Scientist: What surface of the target does the binder cover?

Colleague: A face of a bacterial CdiA-CT RNase A domain, with basic helices on one side and partly hydrophobic strands and loops on the other. Every structure and binding effect here is computed, and none is measured.

Scientist: The target sequence is: MDKNGGHIQQRHVGKSNEFLLNRAAKERLDATSFSNKRTATKAIQENIRKNADQISNWLNNPKANYPLTLETTHQYPIGYGVKTTSGVMRGKKLYPKASKNVTYDLTSSKVFIVKDPQMPNKYKIITAYPVID

The starting binder, a 90-residue minibinder, is: DIEKEFDKLFKLIYKFLEKYEKNGKISFKEARKIFGKLFKMLKELEEKAKNEKDSEEYMEMIKMWREFVKELASEVMFENEEEEEEEEEQ

Predicted structure:
Amino acid sequence: MDKNGGHIQQRHVGKSNEFLLNRAAKERLDATSFSNKRTATKAIQENIRKNADQISNWLNNPKANYPLTLETTHQYPIGYGVKTTSGVMRGKKLYPKASKNVTYDLTSSKVFIVKDPQMPNKYKIITAYPVID
Amino acid sequence: DIEKEFDKLFKLIYKFLEKYEKNGKISFKEARKIFGKLFKMLKELEEKAKNEKDSEEYMEMIKMWREFVKELASEVMFENEEEEEEEEEQ
């Protein structure tokens, strides 16, 4: 029973523009979504494949108990997102409505993995999402 | 012993991940407490790492843990913040 995609799907797959705008406003960070589950799976698998040497080195280092962050650029669009722009601070909050635009056709992804000895491949995907340059 | 402190951080994060995966949610109050503790542990590790023989290696490990903890907190706290706001309005 594979649960690796559950949290990713809740937060980063097929999300509406309104969801992403609201999230970017609250977190003061870029908020992105893969276009759909099929694209997310393809992008994550490609990200893992392209970073295989980094993953192998990390797995073979017994001192490396920290999570690994993996980034890659794909040759196809994978999603869309809202960039958080610098705005006027009023109190503790940026005014995130400064970015009213959704950036489409994102092509880069980020994947977070942790070691998991019980998995066949010895790691587990915790979350993943497209990246805005 | 800095390696024992890293082991404590590792165990706490994995215990949390197992609980969160099984339950699917955690109260905002509980989440705030756990992530506060995690960030405090990372700060203490950073101070200890500065005095270690392999200081540069330990500092890079702490950076990777801090990045992960920040991302995890963002994922967890956003969802749970909405939940807590509903409870307070009662």

Each trial mutates the incumbent, the best design so far. Say whether Glu3Asp with Glu79Met raises binding.

Colleague: It doesn't; predicted binding is about flat, so the incumbent stays. Binder position 3 has no lasting contact either way. On helix 3, Met79 gives up a salt bridge and only grazes target Arg11, suggesting that bridge is dispensable here.

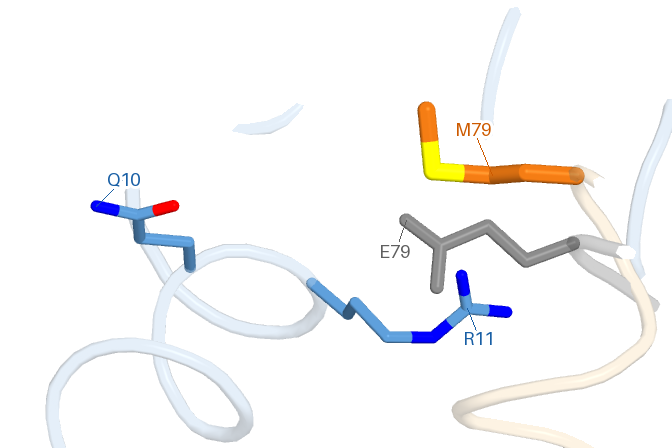
Glu79Met near target Gln10 and Arg11, with the old side chain gray, the new one orange and target residues blue. Throughout, dashed lines are the polar contacts of just the one model drawn; a bond that most other predictions lack is treated as absent in the text.

Scientist: Tell me whether the Phe68Ala, Glu75Asp variant gains or loses affinity.

Colleague: It gains predicted affinity and becomes the incumbent. On helix 3, Ala68 still meets target Pro67 but leaves Val114 and Ile126. Asp75 loses the salt bridge to target Arg11, while keeping the one to Arg23 and hydrogen bonds to His12 and Thr127. Smaller side chains may let the helix settle better, though neither mutation is isolated.

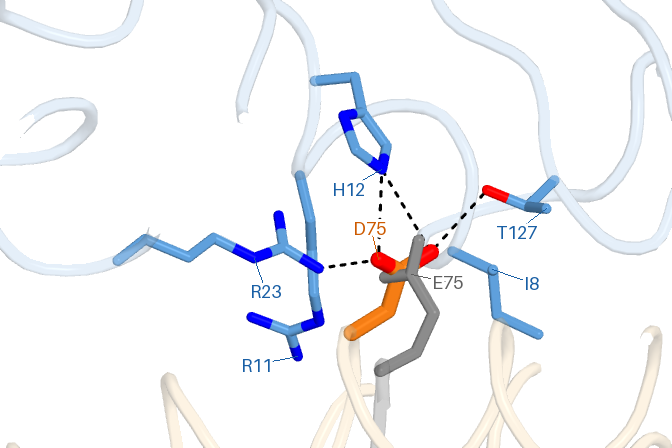
Glu75Asp among target Arg11, His12, Arg23 and Thr127.

Scientist: What consequence does Glu3Asp with Trp65Asn have for binding?

Colleague: Predicted binding becomes much weaker, with no reliable placement of the binder. Trp65, on helix 3, lay against target Asn65, Tyr66, Pro67 and Val114. Losing that broad ring is the likelier cause, since Glu3 had no lasting contact.

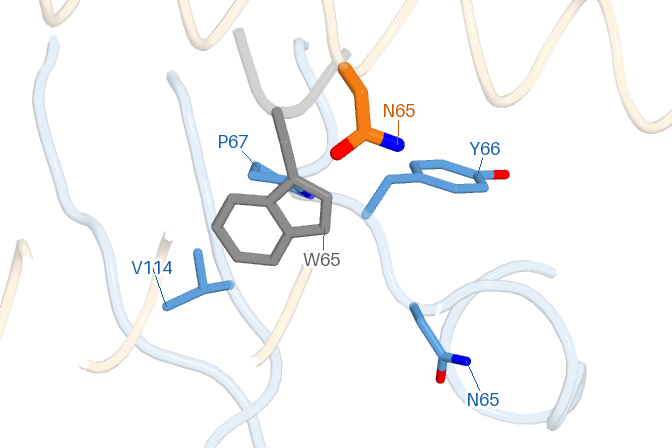
Trp65Asn beside target Asn65, Tyr66, Pro67 and Val114.

Scientist: Does Tyr14Lys with Trp65Asp compromise recognition of the target?

Colleague: Yes, severely in the prediction, and again the binding position is uncertain. Tyr14, on helix 1, hydrogen-bonded to the backbone of target Lys115, and Trp65 covered the target's Tyr66 and Pro67. Charges probably replace those rings poorly.

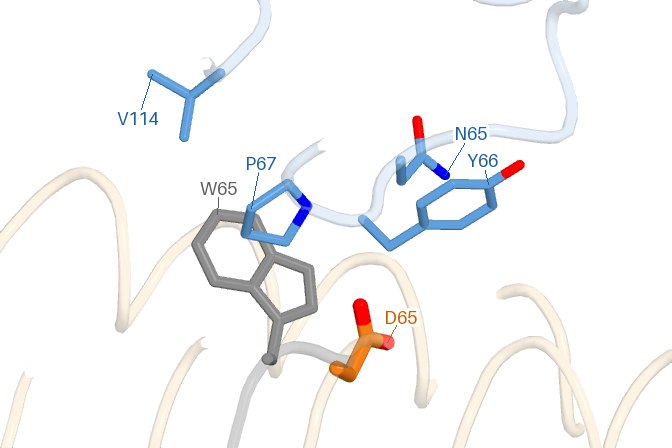
Trp65Asp beside target Asn65, Tyr66, Pro67 and Val114.

Scientist: Ser74Gln with Phe78Ala: good idea or bad idea for binding?

Colleague: Bad idea; predicted binding drops. Gln74 trades hydrogen bonds to target Arg23 and Glu27 for contact with Leu29. Phe78, further along helix 3, spanned target Phe19, Asn22, Arg23, Lys26 and Glu27, whereas alanine just brushes Arg23. Either loss could matter.

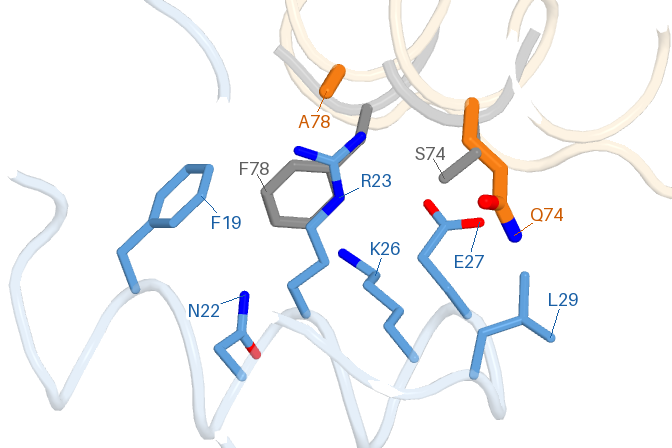
Ser74Gln and Phe78Ala near target Phe19, Arg23, Glu27 and Leu29.

Scientist: If the binder carried Phe78Ile and Glu79Trp, would its binding get stronger?

Colleague: No, it is predicted to weaken, and the binder shifts. Ile78 only skims the target helix that phenylalanine covered. Trp79 rests against target Gln10 and Arg11 without the salt bridge. A branched side chain may be a poor substitute for the flat ring at 78.

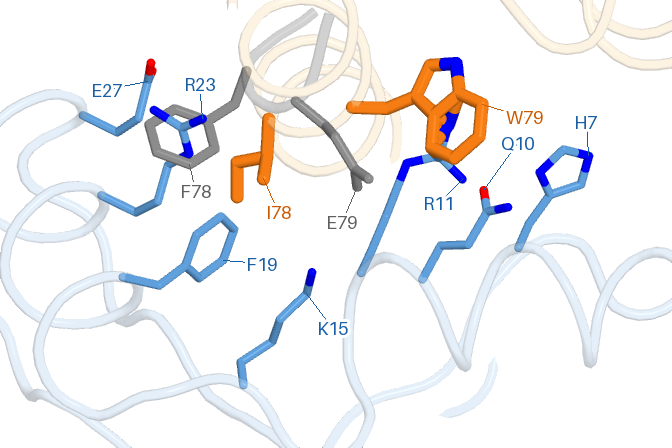
Phe78Ile and Glu79Trp near target Gln10, Arg11, Phe19 and Arg23.

Scientist: Say whether Glu18Asn with Trp65Asn raises binding.

Colleague: It doesn't; it lowers predicted binding. Binder Asn18, on helix 1, adds a hydrogen bond to target Lys124. The binder's new Asn65 still reaches target Tyr66 and Pro67 but loses target Asn65 and Val114. The added bond apparently cannot make up for the ring.

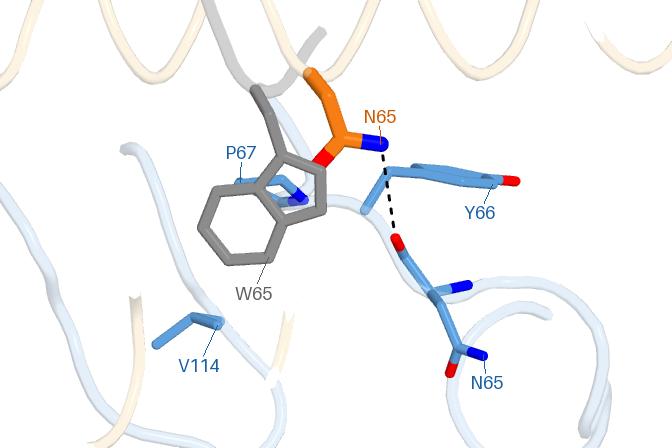
Trp65Asn with target Asn65, Tyr66, Pro67 and Val114.

Scientist: Tell me whether the Glu21Arg, Glu67Arg variant gains or loses affinity.

Colleague: It loses predicted affinity, and where it sits is doubtful. Glu21, on helix 1, formed a salt bridge with target Lys124, while Glu67, on helix 3, touched target Phe112. Arginines may be repelled by this basic surface.

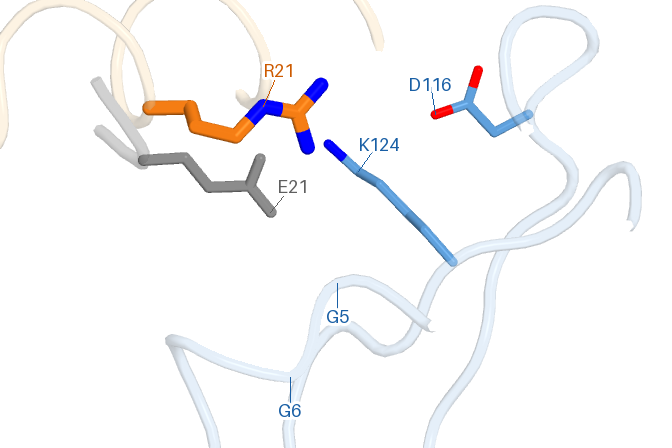
Glu21Arg near target Asp116 and Lys124.

Scientist: What consequence does Glu21His with Trp65Phe have?

Colleague: Predicted binding becomes stronger, making this the incumbent. His21 exchanges the bridge to target Lys124 for contact with His7. Phe65 stays against target Asn65, Tyr66 and Pro67, losing a backbone hydrogen bond and Val114, which binder Phe10 now reaches. The smaller ring may suffice, but the mutations share the credit.

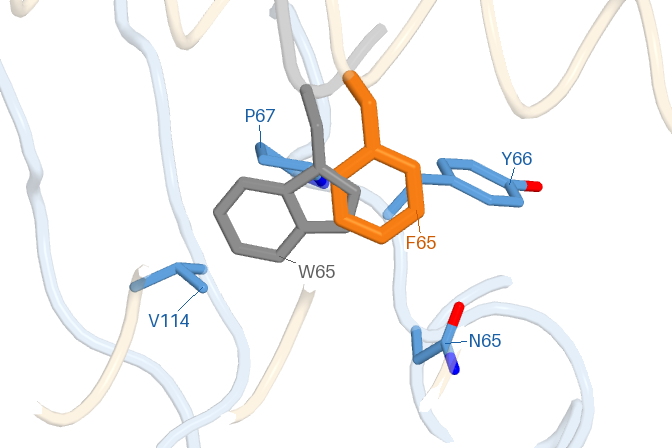
Trp65Phe beside target Asn65, Tyr66, Pro67 and Val114.

Scientist: Does Tyr20Thr with Phe78Met compromise recognition?

Colleague: Yes, predicted recognition suffers. Thr20, on helix 1, lacks the tyrosine's hydrogen bond to target Arg11, presumably being too short. Met78 touches target Arg11 and Arg23 but leaves Phe19, Lys26 and Glu27, so hydrophobicity alone may not be enough there.

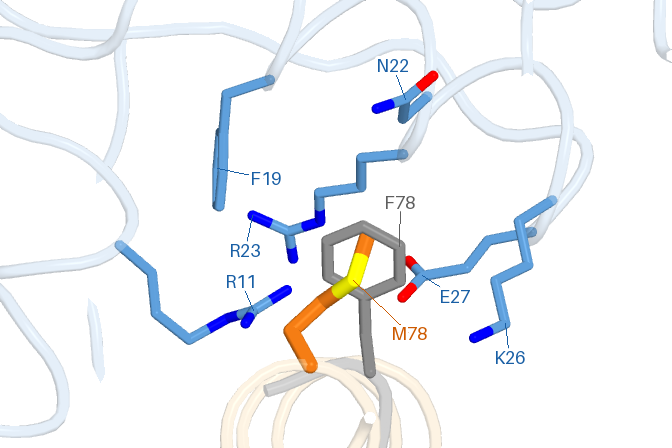
Phe78Met among target Arg11, Phe19, Arg23, Lys26 and Glu27.

Scientist: Phe10Tyr with His21Glu: good idea or bad idea?

Colleague: Good idea; predicted affinity rises, and both carry forward. Tyr10, on helix 1, keeps the ring's contacts with target Asn65, Val114 and Lys115 and adds a hydrogen bond to the Lys115 backbone. Glu21 leaves target His7, restores the Lys124 salt bridge and hydrogen-bonds to Asn4. Either polar gain could help.

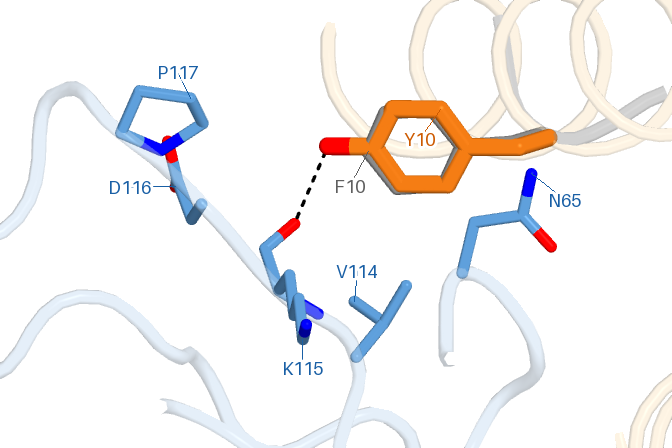
Phe10Tyr beside target Asn65, Val114 and Lys115.

Scientist: If the binder carried Ile13Leu and Phe65Asn, would binding get stronger?

Colleague: No, it would weaken sharply in the prediction. Leu13, on helix 1, picks up target Pro67, but binder Asn65 retains only target Tyr66. Binder Tyr10 also loses its packing against target Lys115. Once more, a small polar residue seems unable to cover the loop.

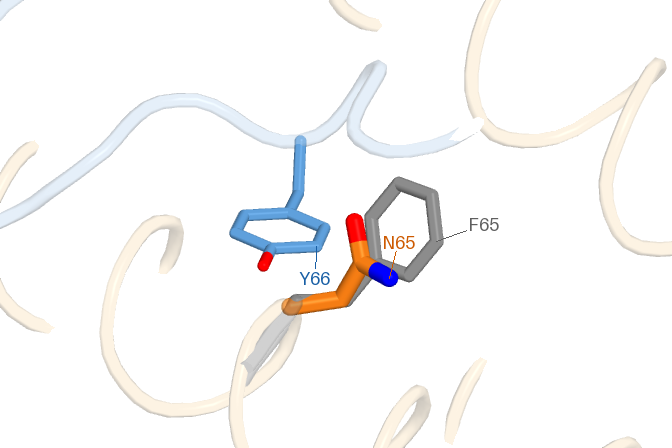
Phe65Asn beside target Tyr66, with the old binder overlaid on the new pose.

Scientist: Say whether Leu17Ile with Glu81Arg raises binding.

Colleague: It doesn't; predicted binding falls steeply. Ile17, on helix 1, keeps target Ile126 but loses Lys124. Arg81, on helix 3, replaces a salt bridge to target Lys26 with a like charge, although binder Glu82 takes over the pairing. Shape and charge could both contribute.

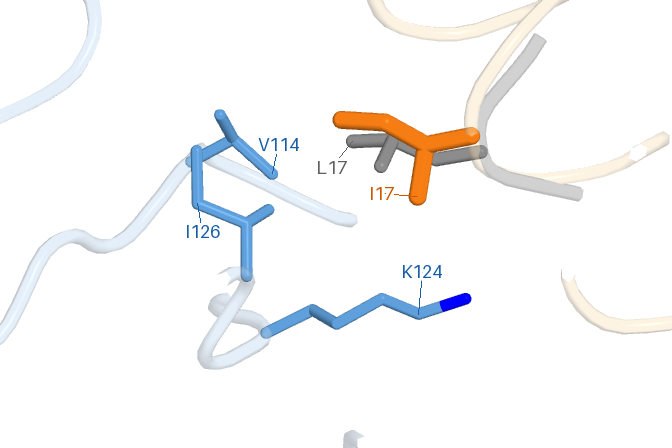
Leu17Ile near target Val114, Lys124 and Ile126.

Scientist: Tell me whether the Met64Gln, Glu81Arg variant gains or loses affinity.

Colleague: It loses a great deal of predicted affinity. The more polar Gln64, on helix 3, keeps target Tyr66 but loses Leu68, and Arg81 again forfeits the bridge to target Lys26. Its presence in both large drops makes Arg81 suspect, without isolating it.

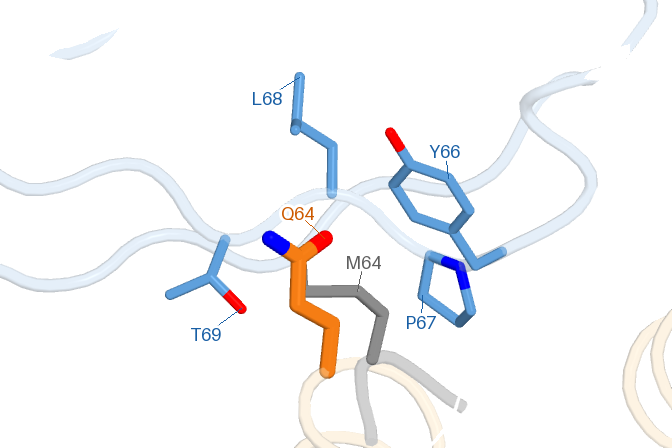
Met64Gln beside target Tyr66, Pro67, Leu68 and Thr69.

Scientist: What consequence does Glu57Arg with Glu71Ala have?

Colleague: Predicted binding becomes weaker. On helix 3, Arg57 gains a hydrogen bond to the backbone of target Lys63. Ala71 still touches target Phe112 but loses both packing and a hydrogen bond with Tyr129, which may outweigh that gain.

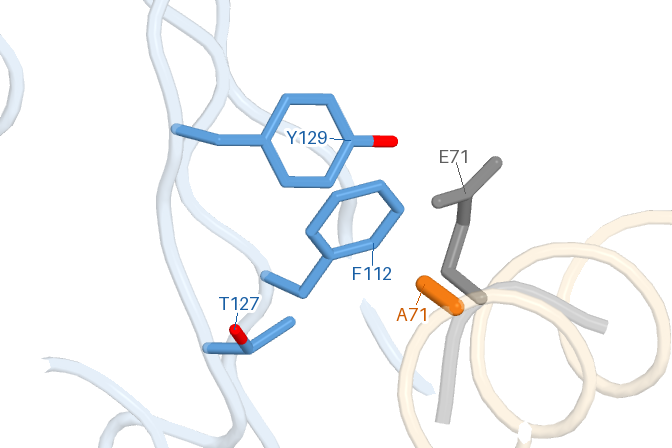
Glu71Ala near target Phe112, Thr127 and Tyr129.

Scientist: Does Tyr20Phe with Asp75Arg compromise recognition?

Colleague: Yes, predicted recognition is poorer, and the binder moves. Without its hydroxyl, Phe20 loses the hydrogen bond to target Arg11. Arg75 abandons target Arg11, His12, Arg23 and Thr127 for Tyr129, plausibly because that basic cluster repels it.

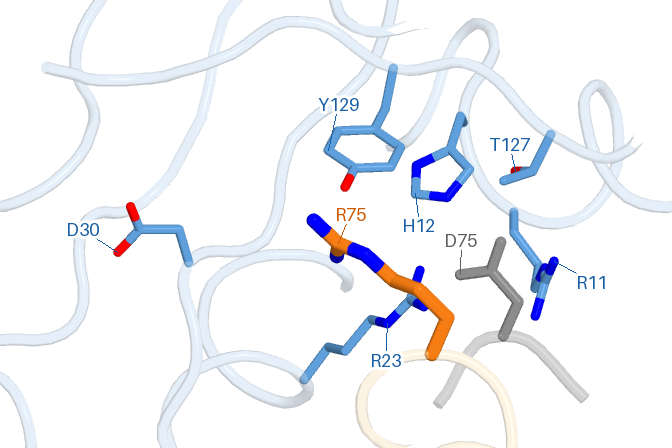
Asp75Arg among target Arg11, His12, Arg23, Thr127 and Tyr129.

Scientist: Phe65Tyr with Glu71Trp: good idea or bad idea?

Colleague: Bad idea; predicted binding drops a long way. Tyr65 keeps target Tyr66 and Pro67 and hydrogen-bonds to the target's Asn65 backbone. Trp71 keeps its bond to target Tyr129, swapping Phe112 for Leu29, while binder Leu17 loses target Lys124. These modest changes don't explain so large a fall.

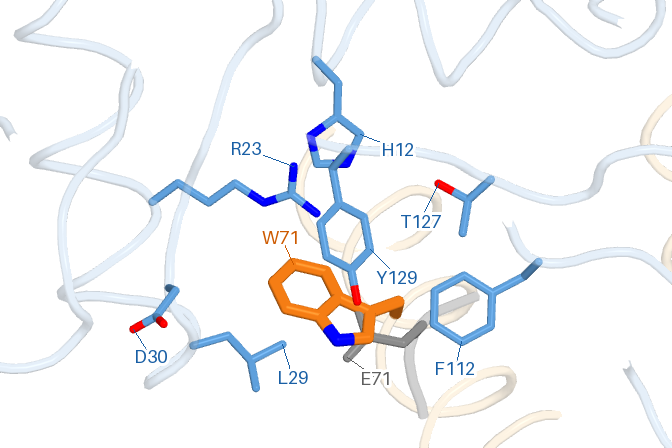
Glu71Trp among target Leu29, Phe112 and Tyr129.

Scientist: If the binder carried Glu79Asp and Glu89Asn, would binding get stronger?

Colleague: No, predicted binding would stay about the same, so neither is kept. Asp79 preserves the charge and the salt bridge to target Arg11. Position 89, near the binder's end, has no lasting contact before or after.

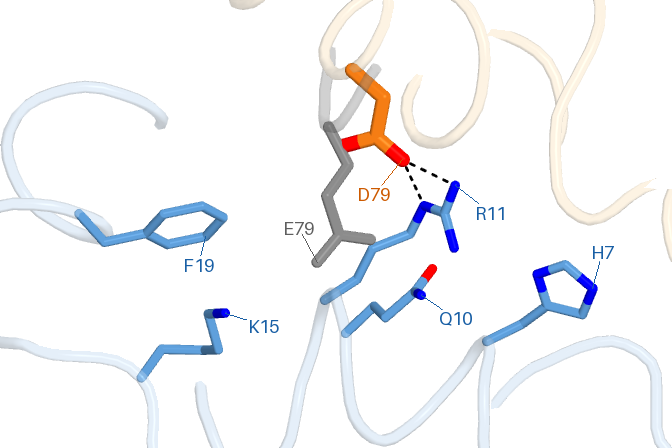
Glu79Asp near target Gln10, Arg11 and Lys15.

Scientist: Say whether Phe78His with Glu79Thr raises binding.

Colleague: It doesn't; it lowers predicted binding. His78 leaves target Phe19, Arg23, Lys26 and Glu27 for Leu29. Thr79 loses target Arg11 and only grazes Glu27. Since losing that salt bridge was tolerated earlier, the more polar ring at 78 is the likelier cause.

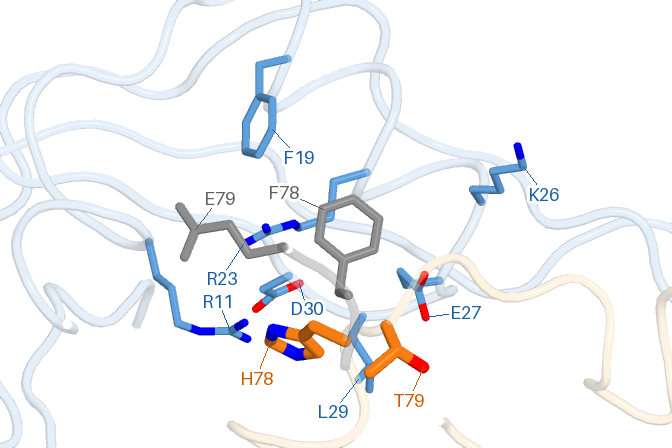
Phe78His and Glu79Thr near target Arg11, Phe19, Glu27 and Leu29.

Scientist: Which design comes out best overall?

Colleague: The one carrying Phe10Tyr, Trp65Phe, Phe68Ala and Glu75Asp, with Glu21 restored. Its modelled interface is confident, and it is predicted to bind far better than the starting binder.

Its sequence is: DIEKEFDKLYKLIYKFLEKYEKNGKISFKEARKIFGKLFKMLKELEEKAKNEKDSEEYMEMIKMFREAVKELASDVMFENEEEEEEEEEQ

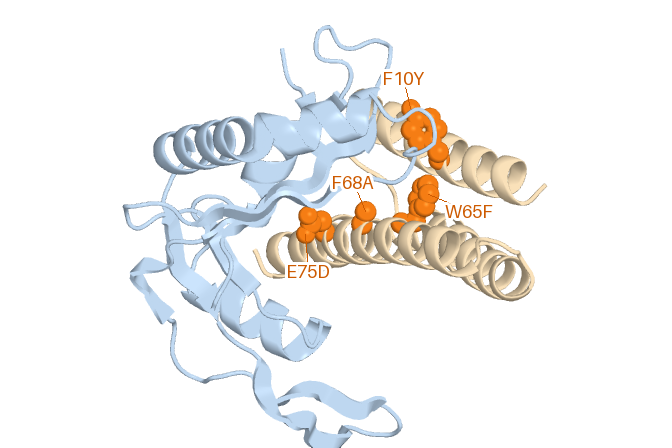
The final complex, with the target pale blue, the binder pale orange and side chains that differ from the start as orange spheres.

Scientist: What does this target want from a binder?

Colleague: Bearing in mind that the mutations came in pairs, the predictions favor phenylalanine at binder position 65, over target Tyr66 and Pro67, and at 78, across the helix bearing Phe19 and Arg23. Binder Leu17 and Met64 supply further hydrophobic contact, while alanine suffices at 68. Tyrosines at binder 10, 14 and 20 hydrogen-bond to target Lys115, Asp116 and Arg11 respectively.

They also favor acidic binder residues: Asp75 at the target's Arg11, His12 and Arg23 cluster, Glu21 by Lys124, Glu67 by Lys110, Glu71 by Tyr129 and Glu81 by Lys26. Binder position 79 looks more tolerant. The predictions argue against small polar residues at 65, replacing Phe78, and arginine in place of those acids.